Reading a nanobody interface, one mutant at a time

The surface this nanobody covers is mostly a face of β-strands, bordered by loops and carrying a mix of nonpolar and charged side chains. It belongs to a putative Rickettsia 17 kDa surface antigen from Rhodospirillales, of which the sequence below may be a single domain. Every structure and outcome here is a prediction, and nothing rests on a binding measurement.

The target sequence: MDAADNAGLQGALRQVAAKPVDEVVGWANPDSGKRGAVKILRDGYDSDNRPCREFHSVVILDKLYQHATGFLCRQPDGAWEVADLREFPLFRRPD

The starting nanobody: QVQLQESGGGLVQPGGSLRLSCAASGSTFSIPLIGWYRQAPGKQRELVAAITAQGTPSYADSVKGRFTISRDNAKNTVYLQMNSLKPEDTAVYYCTAFVYDEEYEYWGQGTQVTVSS

Here is the predicted structure of the unmutated complex.
Amino acid sequence: MDAADNAGLQGALRQVAAKPVDEVVGWANPDSGKRGAVKILRDGYDSDNRPCREFHSVVILDKLYQHATGFLCRQPDGAWEVADLREFPLFRRPD
Amino acid sequence: QVQLQESGGGLVQPGGSLRLSCAASGSTFSIPLIGWYRQAPGKQRELVAAITAQGTPSYADSVKGRFTISRDNAKNTVYLQMNSLKPEDTAVYYCTAFVYDEEYEYWGQGTQVTVSS
């Protein structure tokens, strides 16, 4: 992930934090060829009772896919921050 | 699942314009990301433009300022306005759709764009 890829993903995460569960926000970086999307899976709380929203993310480059899950948790200043990011193994689609 | 139908390709002189269309069917939801790839003979496929369901466009540096992507969410149709065309824009242009399902990406059959004197 280059800086423009990360900017695209972070922009999508900021948008999706305000969306209903299952509403998808996409992003793309044509120069790298990377694209993906994020969606909220469920609302809940972490062990400190902070409001959190679990998300799923997919990133694609050529035939490679990477899934990830994580949480957007409400911080004391009102911002959403990513926590507990878990990346799954890369998948490669057949030609 | 999703079917994509491209149109609008053809032969045009350098400096000319074309408008590509991509109609998507088989989805009851707005498609999260629709884009255009192109592939010239002997070259790798490249993503030139994409647009989100929210209307946010993205462009490769090679086409910025010359190409404009737009979408009509009510029709699930995406347009690529190509202006100031150059011979290096010659390629087969493919519409693609990213959907949050088991396949993730769907592809059209391609439409030929040729920029030649």

Numbering runs sequentially along each chain, without an antibody scheme. The nanobody meets the target with its framework and all three binding loops, CDR1, CDR2 and CDR3. Every change is made in the nanobody, and each mutant is built from and compared with the baseline, the best design so far.

What happens with aspartate in place of Thr52 in CDR2? The predicted effect is negative. Threonine rests against target Gly26, whereas aspartate only grazes it, and binder Gln54 loses contact with target Val25. A glycine in a strand offers nothing to balance a charge, which may make this a poor place for a carboxylate.

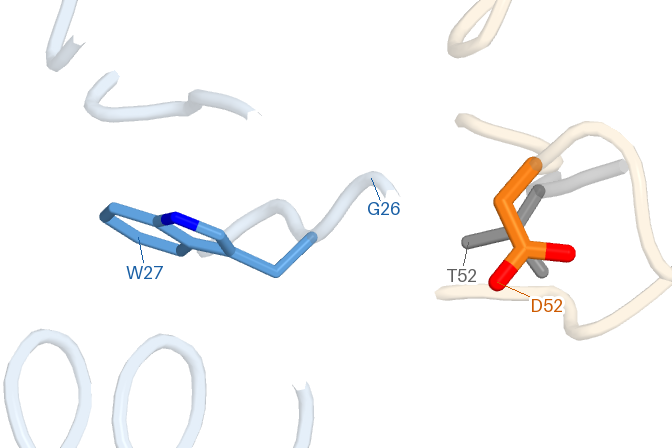
Aspartate (orange) in place of binder Thr52 (gray), with target Gly26 and Trp27 in blue. These views use one predicted model apiece and draw its polar contacts as dashes; some don't hold up in repeat predictions, and the text doesn't count them.

How does phenylalanine in place of Tyr100 in CDR3 fare? It outperforms the starting design in silico and becomes the baseline. Both rings lie against target Val24, Ala37, Val38, Lys39, His56 and Val58, but removing the hydroxyl removes the hydrogen bonds to His56. Binder Asp101 gains a salt bridge to target Lys39, while binder Phe98 and Tyr104 lose some packing. In this largely nonpolar site, the hydroxyl's bonds may not repay the cost of taking it out of water.

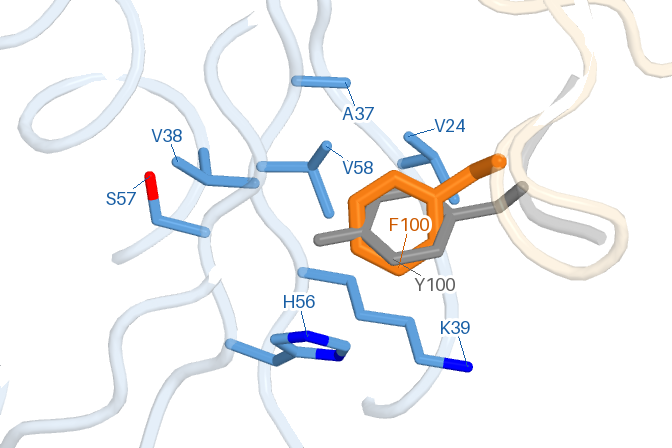
Phenylalanine in place of binder Tyr100, among target Val24, Ala37, Val38, Lys39, His56 and Val58.

What about valine in place of Thr52? This mutant underperforms in silico. Valine touches target Trp27 as well as Gly26, and binder Ala53 and Gln54 make new hydrogen bonds through their backbones. However, binder Leu33 loses target Trp27 and Ala28, and Gln54 loses its bond to the backbone of target Val24. Since aspartate also falls short, the position may prefer threonine's combination of a branched shape and an uncharged hydroxyl.

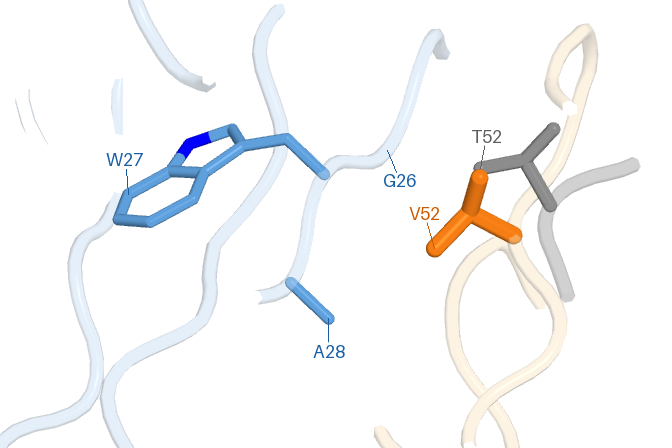
Valine in place of binder Thr52, beside target Gly26, Trp27 and Ala28.

What does glutamine in place of Tyr104 in CDR3 do? The predicted effect is about neutral, and the baseline stays. Tyrosine leans on target Arg93, while glutamine merely brushes target Tyr65. The ring's contact seems to contribute little in this design.

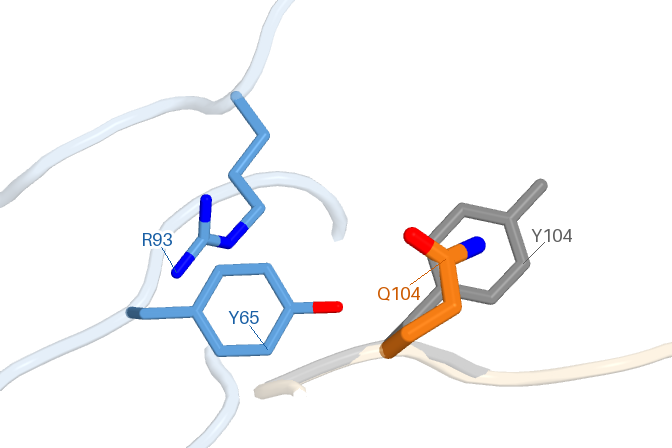
Glutamine in place of binder Tyr104, with target Tyr65 and Arg93.

How does the design respond to leucine in place of Pro32 in CDR1? It underperforms the baseline in silico. Either residue touches target Val24, so the longer side chain finds no new partner, and neighboring binder Leu33 loses contact with target Trp27. The extra bulk may shift the loop.

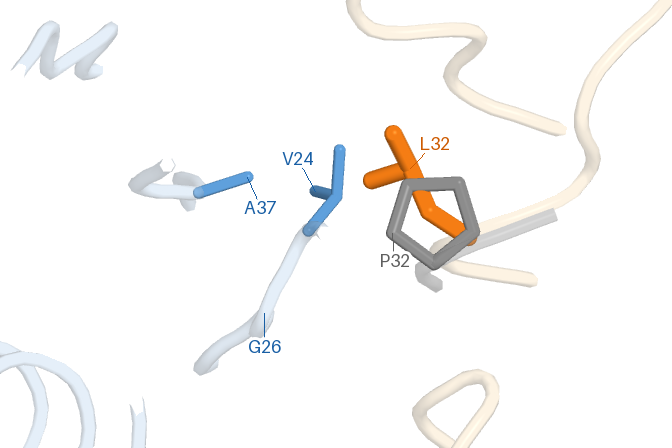
Leucine in place of binder Pro32, near target Val24, Gly26 and Ala37.

What follows from glutamine in place of Leu33 in CDR1, together with phenylalanine in place of Tyr104? The predicted effect is strongly negative. Leucine's packing against target Trp27, Ala28 and Arg35 gives way to a hydrogen bond with the Trp27 backbone. Phenylalanine keeps tyrosine's contact with target Arg93. The lost leucine packing is the likelier cause, although the pair does not isolate it.

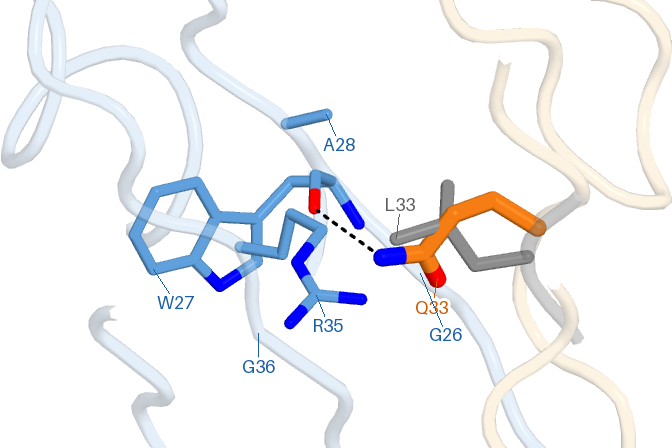
Glutamine in place of binder Leu33, facing target Trp27, Ala28 and Arg35.

What if threonine in place of Ser58 in CDR2 accompanies tyrosine in place of Phe100? In silico, the mutant underperforms by a wide margin. Threonine stays against target Pro30 but lacks serine's hydrogen bond to the backbone of target Ala28, and binder Thr52 and Gln54 lose contacts too. Tyrosine restores the bonds to target His56, yet it was the less favored ring in the earlier comparison, so both changes may contribute.

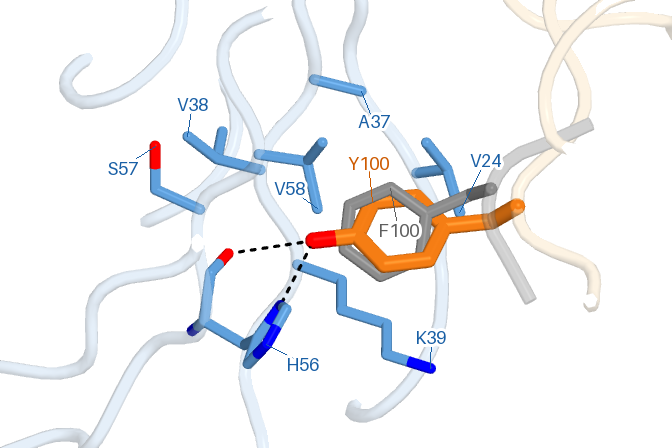
Tyrosine in place of binder Phe100, among target Val24, Ala37, Lys39, His56 and Val58.

And methionine in place of Ser58, on its own? Its predicted effect is strongly negative. Methionine spreads over target Trp27, Ala28 and Pro30, and binder Tyr104 gains contacts, but the hydrogen bond to Ala28 disappears. Binder Thr52 and Gln54 also lose their packing against target Gly26 and Val25. Both replacements of Ser58 show these losses, suggesting that a small residue here lets CDR2 lie close to the strand.

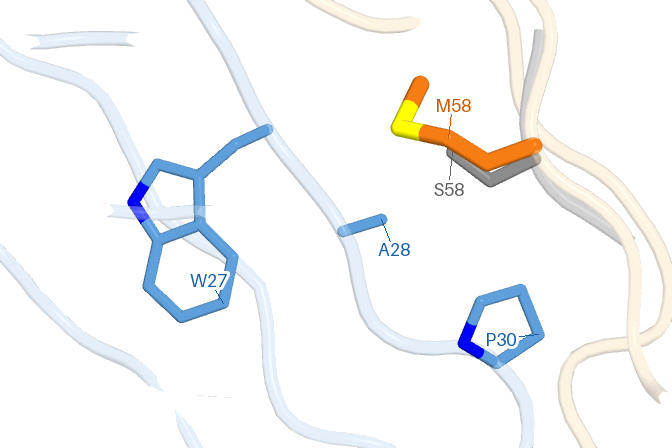
Methionine in place of binder Ser58, alongside target Trp27, Ala28 and Pro30.

Where does leucine in place of Glu105 in CDR3 lead? The mutant underperforms heavily in silico. Glutamate forms a salt bridge with target Arg35, whereas leucine can touch the arginine but cannot balance its charge. Binder Tyr37 also loses its hydrogen bond to that arginine. New interactions, including a salt bridge from binder Arg45 to target Asp62, apparently do not make up the difference.

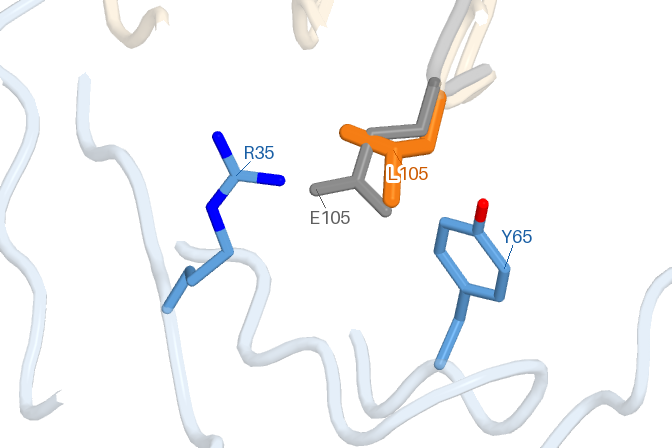
Leucine in place of binder Glu105, with target Arg35 and Tyr65.

What comes of proline in place of Ala53 in CDR2, plus aspartate in place of Glu102 in CDR3? The predicted effect is positive, and both changes enter the baseline. Alanine has no lasting target contact, while proline settles against target Val24. Binder Thr52 now reaches target Trp27, and binder Gln54 hydrogen bonds to target Gln15 and the Gly26 backbone, although binder Pro32 and Leu33 give up some packing. Aspartate only skims target Arg93, to which glutamate's backbone was bonded. Proline may hold CDR2 in a useful shape, but neither change can be credited alone.

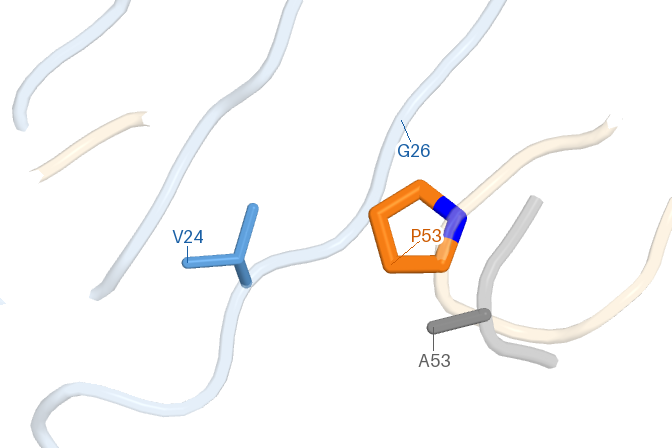
Proline in place of binder Ala53, near target Val24 and Gly26.

How does lysine in place of Glu103 in CDR3 compare? It underperforms the baseline greatly in silico. The backbone hydrogen bond to target Arg93 survives, but this position's contact with target His67 goes, as does the salt bridge from binder Asp101 to target Lys39. A positive charge may be unwelcome in a loop that faces target Lys39 and Arg93.

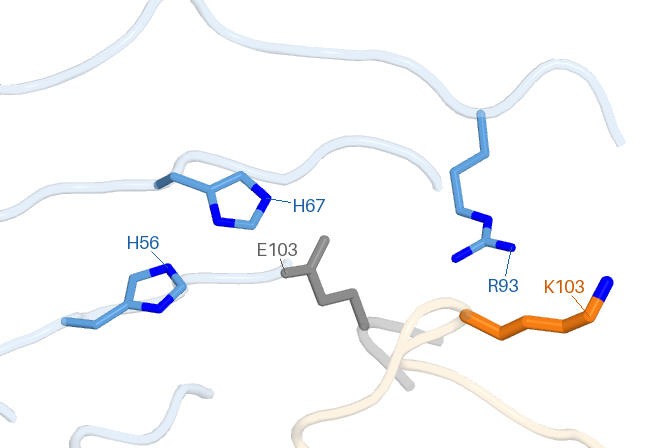
Lysine in place of binder Glu103, with target His56, His67 and Arg93.

What is the result of tyrosine in place of Asp102? The predicted effect is negative. Aspartate has only a marginal contact with target Arg93, and tyrosine finds no stable partner, so direct contacts explain little. The cost may be indirect, since neighboring binder Asp101 loses its salt bridge to target Lys39.

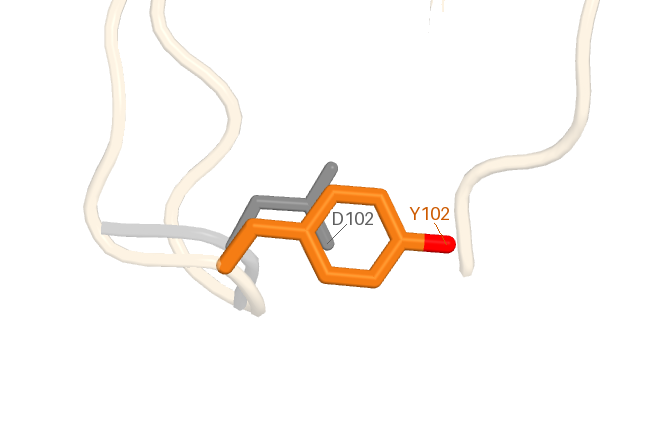
Tyrosine in place of binder Asp102, with no target residue close enough to draw.

How about leucine in place of Ser30 in CDR1? In silico, this change underperforms. Serine just reaches target Val24, and leucine makes no persistent contact. Over in CDR3, binder Glu103 loses its backbone hydrogen bond to target Arg93, but the local contacts offer no clear explanation.

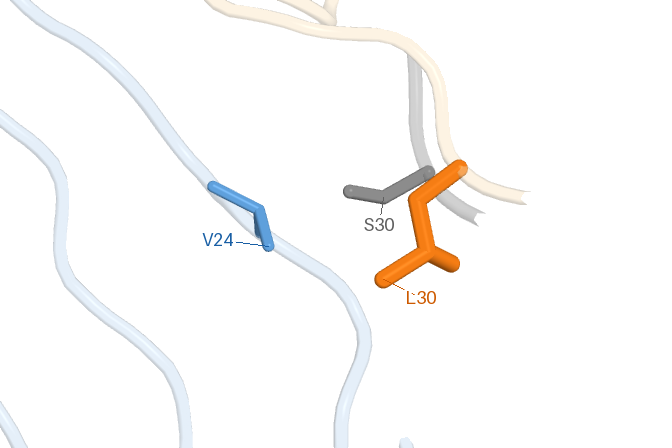
Leucine in place of binder Ser30, with target Val24.

What does phenylalanine in place of Leu33 bring? A large negative effect is predicted. Leucine in this baseline touches target Arg35, while the ring extends across target Gly26, Trp27 and Ala28 as well. Binder Thr52 loses its own contact with Trp27, so the ring may crowd CDR2. Touching more of the target need not improve a design.

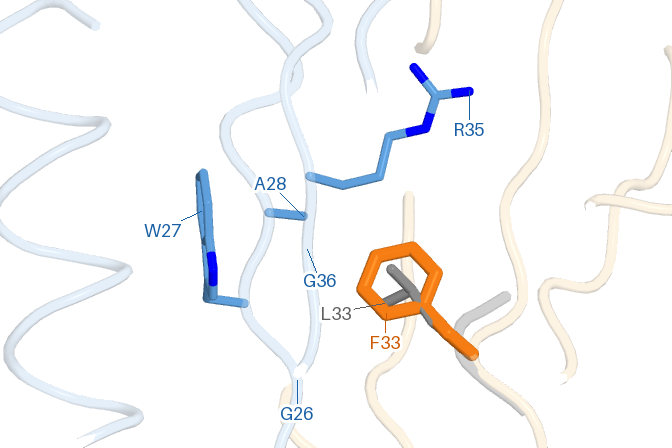
Phenylalanine in place of binder Leu33, facing target Gly26, Trp27, Ala28 and Arg35.

What happens when tyrosine in place of Gln54 in CDR2 joins tryptophan in place of Glu105? The mutant underperforms severely in silico. Its position on the target cannot be modelled reliably, so the new contacts are unknown. The changes remove the glutamine that bonds to target Gln15 and Gly26 and the charge that pairs with target Arg35. Either loss, or the added bulk, could be responsible.

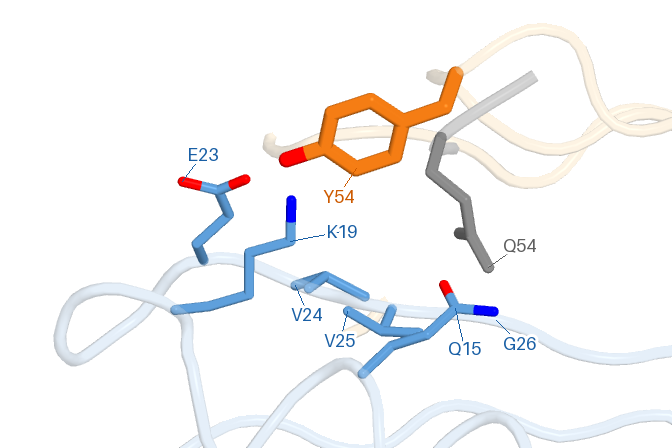
Tyrosine in place of binder Gln54, laid onto the baseline's pose near target Gln15, Val24, Val25 and Gly26.

How does alanine in place of Pro32 turn out? It outperforms the baseline in silico and is carried forward. Proline lost its contact with target Val24 when Pro53 and Asp102 entered the binder, and alanine has no steady partner either, so contacts do not explain the gain. Perhaps a small residue without proline's ring lets CDR1 relax while avoiding the bulk of leucine.

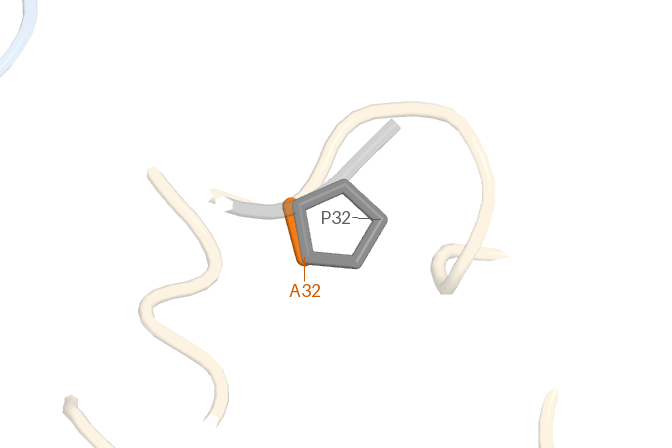
Alanine in place of binder Pro32, with no target residue near enough to show.

What does arginine in place of Asp101 in CDR3 do? The predicted effect is negative, so aspartate stays. Its salt bridge with target Lys39 is lost in the mutant, and arginine forms no lasting contact in return. The likely reason is that a favorable pairing has become a meeting of like charges.

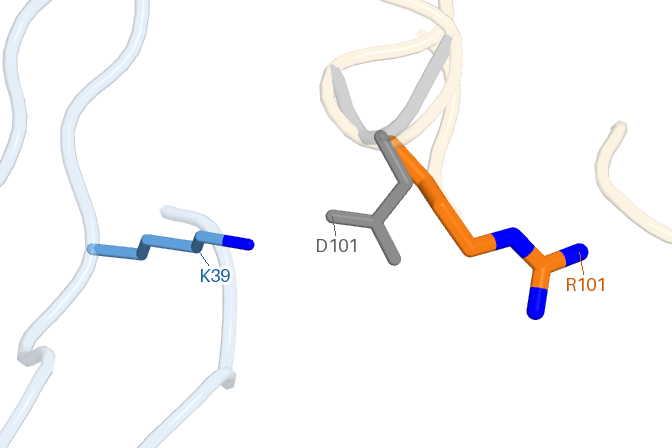
Arginine in place of binder Asp101, with target Lys39.

The best design overall carries alanine in place of Pro32, proline in place of Ala53, phenylalanine in place of Tyr100 and aspartate in place of Glu102. It far outperforms the starting nanobody in silico, and its interface is predicted with confidence.

Its sequence: QVQLQESGGGLVQPGGSLRLSCAASGSTFSIALIGWYRQAPGKQRELVAAITPQGTPSYADSVKGRFTISRDNAKNTVYLQMNSLKPEDTAVYYCTAFVFDDEYEYWGQGTQVTVSS

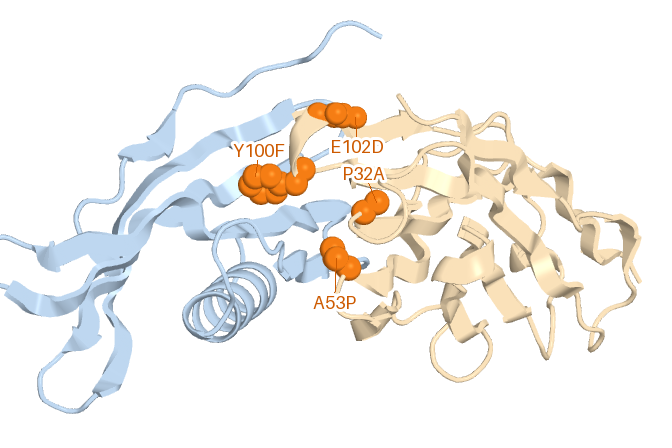
The final complex, with the target in pale blue, the nanobody in pale orange and the changed side chains as orange spheres.

What, then, does this target want from a binder? The predictions favor nonpolar rings on its strand face, with binder Phe98 and Phe100 covering the area around target Ala37 and Val58. They also favor an acidic CDR3, in which Asp101 pairs with target Lys39, Glu105 pairs with target Arg35, and Asp102 and Glu103 bond through their backbones to target Arg93. Binder position 104 appears more forgiving. Framework Tyr37, Leu47 and Asp61 also meet the target, though their preferences are untested.

In CDR2, the favored design has threonine at 52, proline at 53 (tested only alongside Asp102), a hydrogen-bonding glutamine at 54 and a small serine at 58. That serine's bond to target Ala28 is absent from the final model, so its size may matter more than its hydroxyl. In CDR1, the predictions favor alanine at 32 and a medium-sized leucine at 33. They argue against extra bulk at binder positions 32, 33 and 58, positive charges at 101 and 103, and removing the acid at 105, even when the replacement makes more contacts.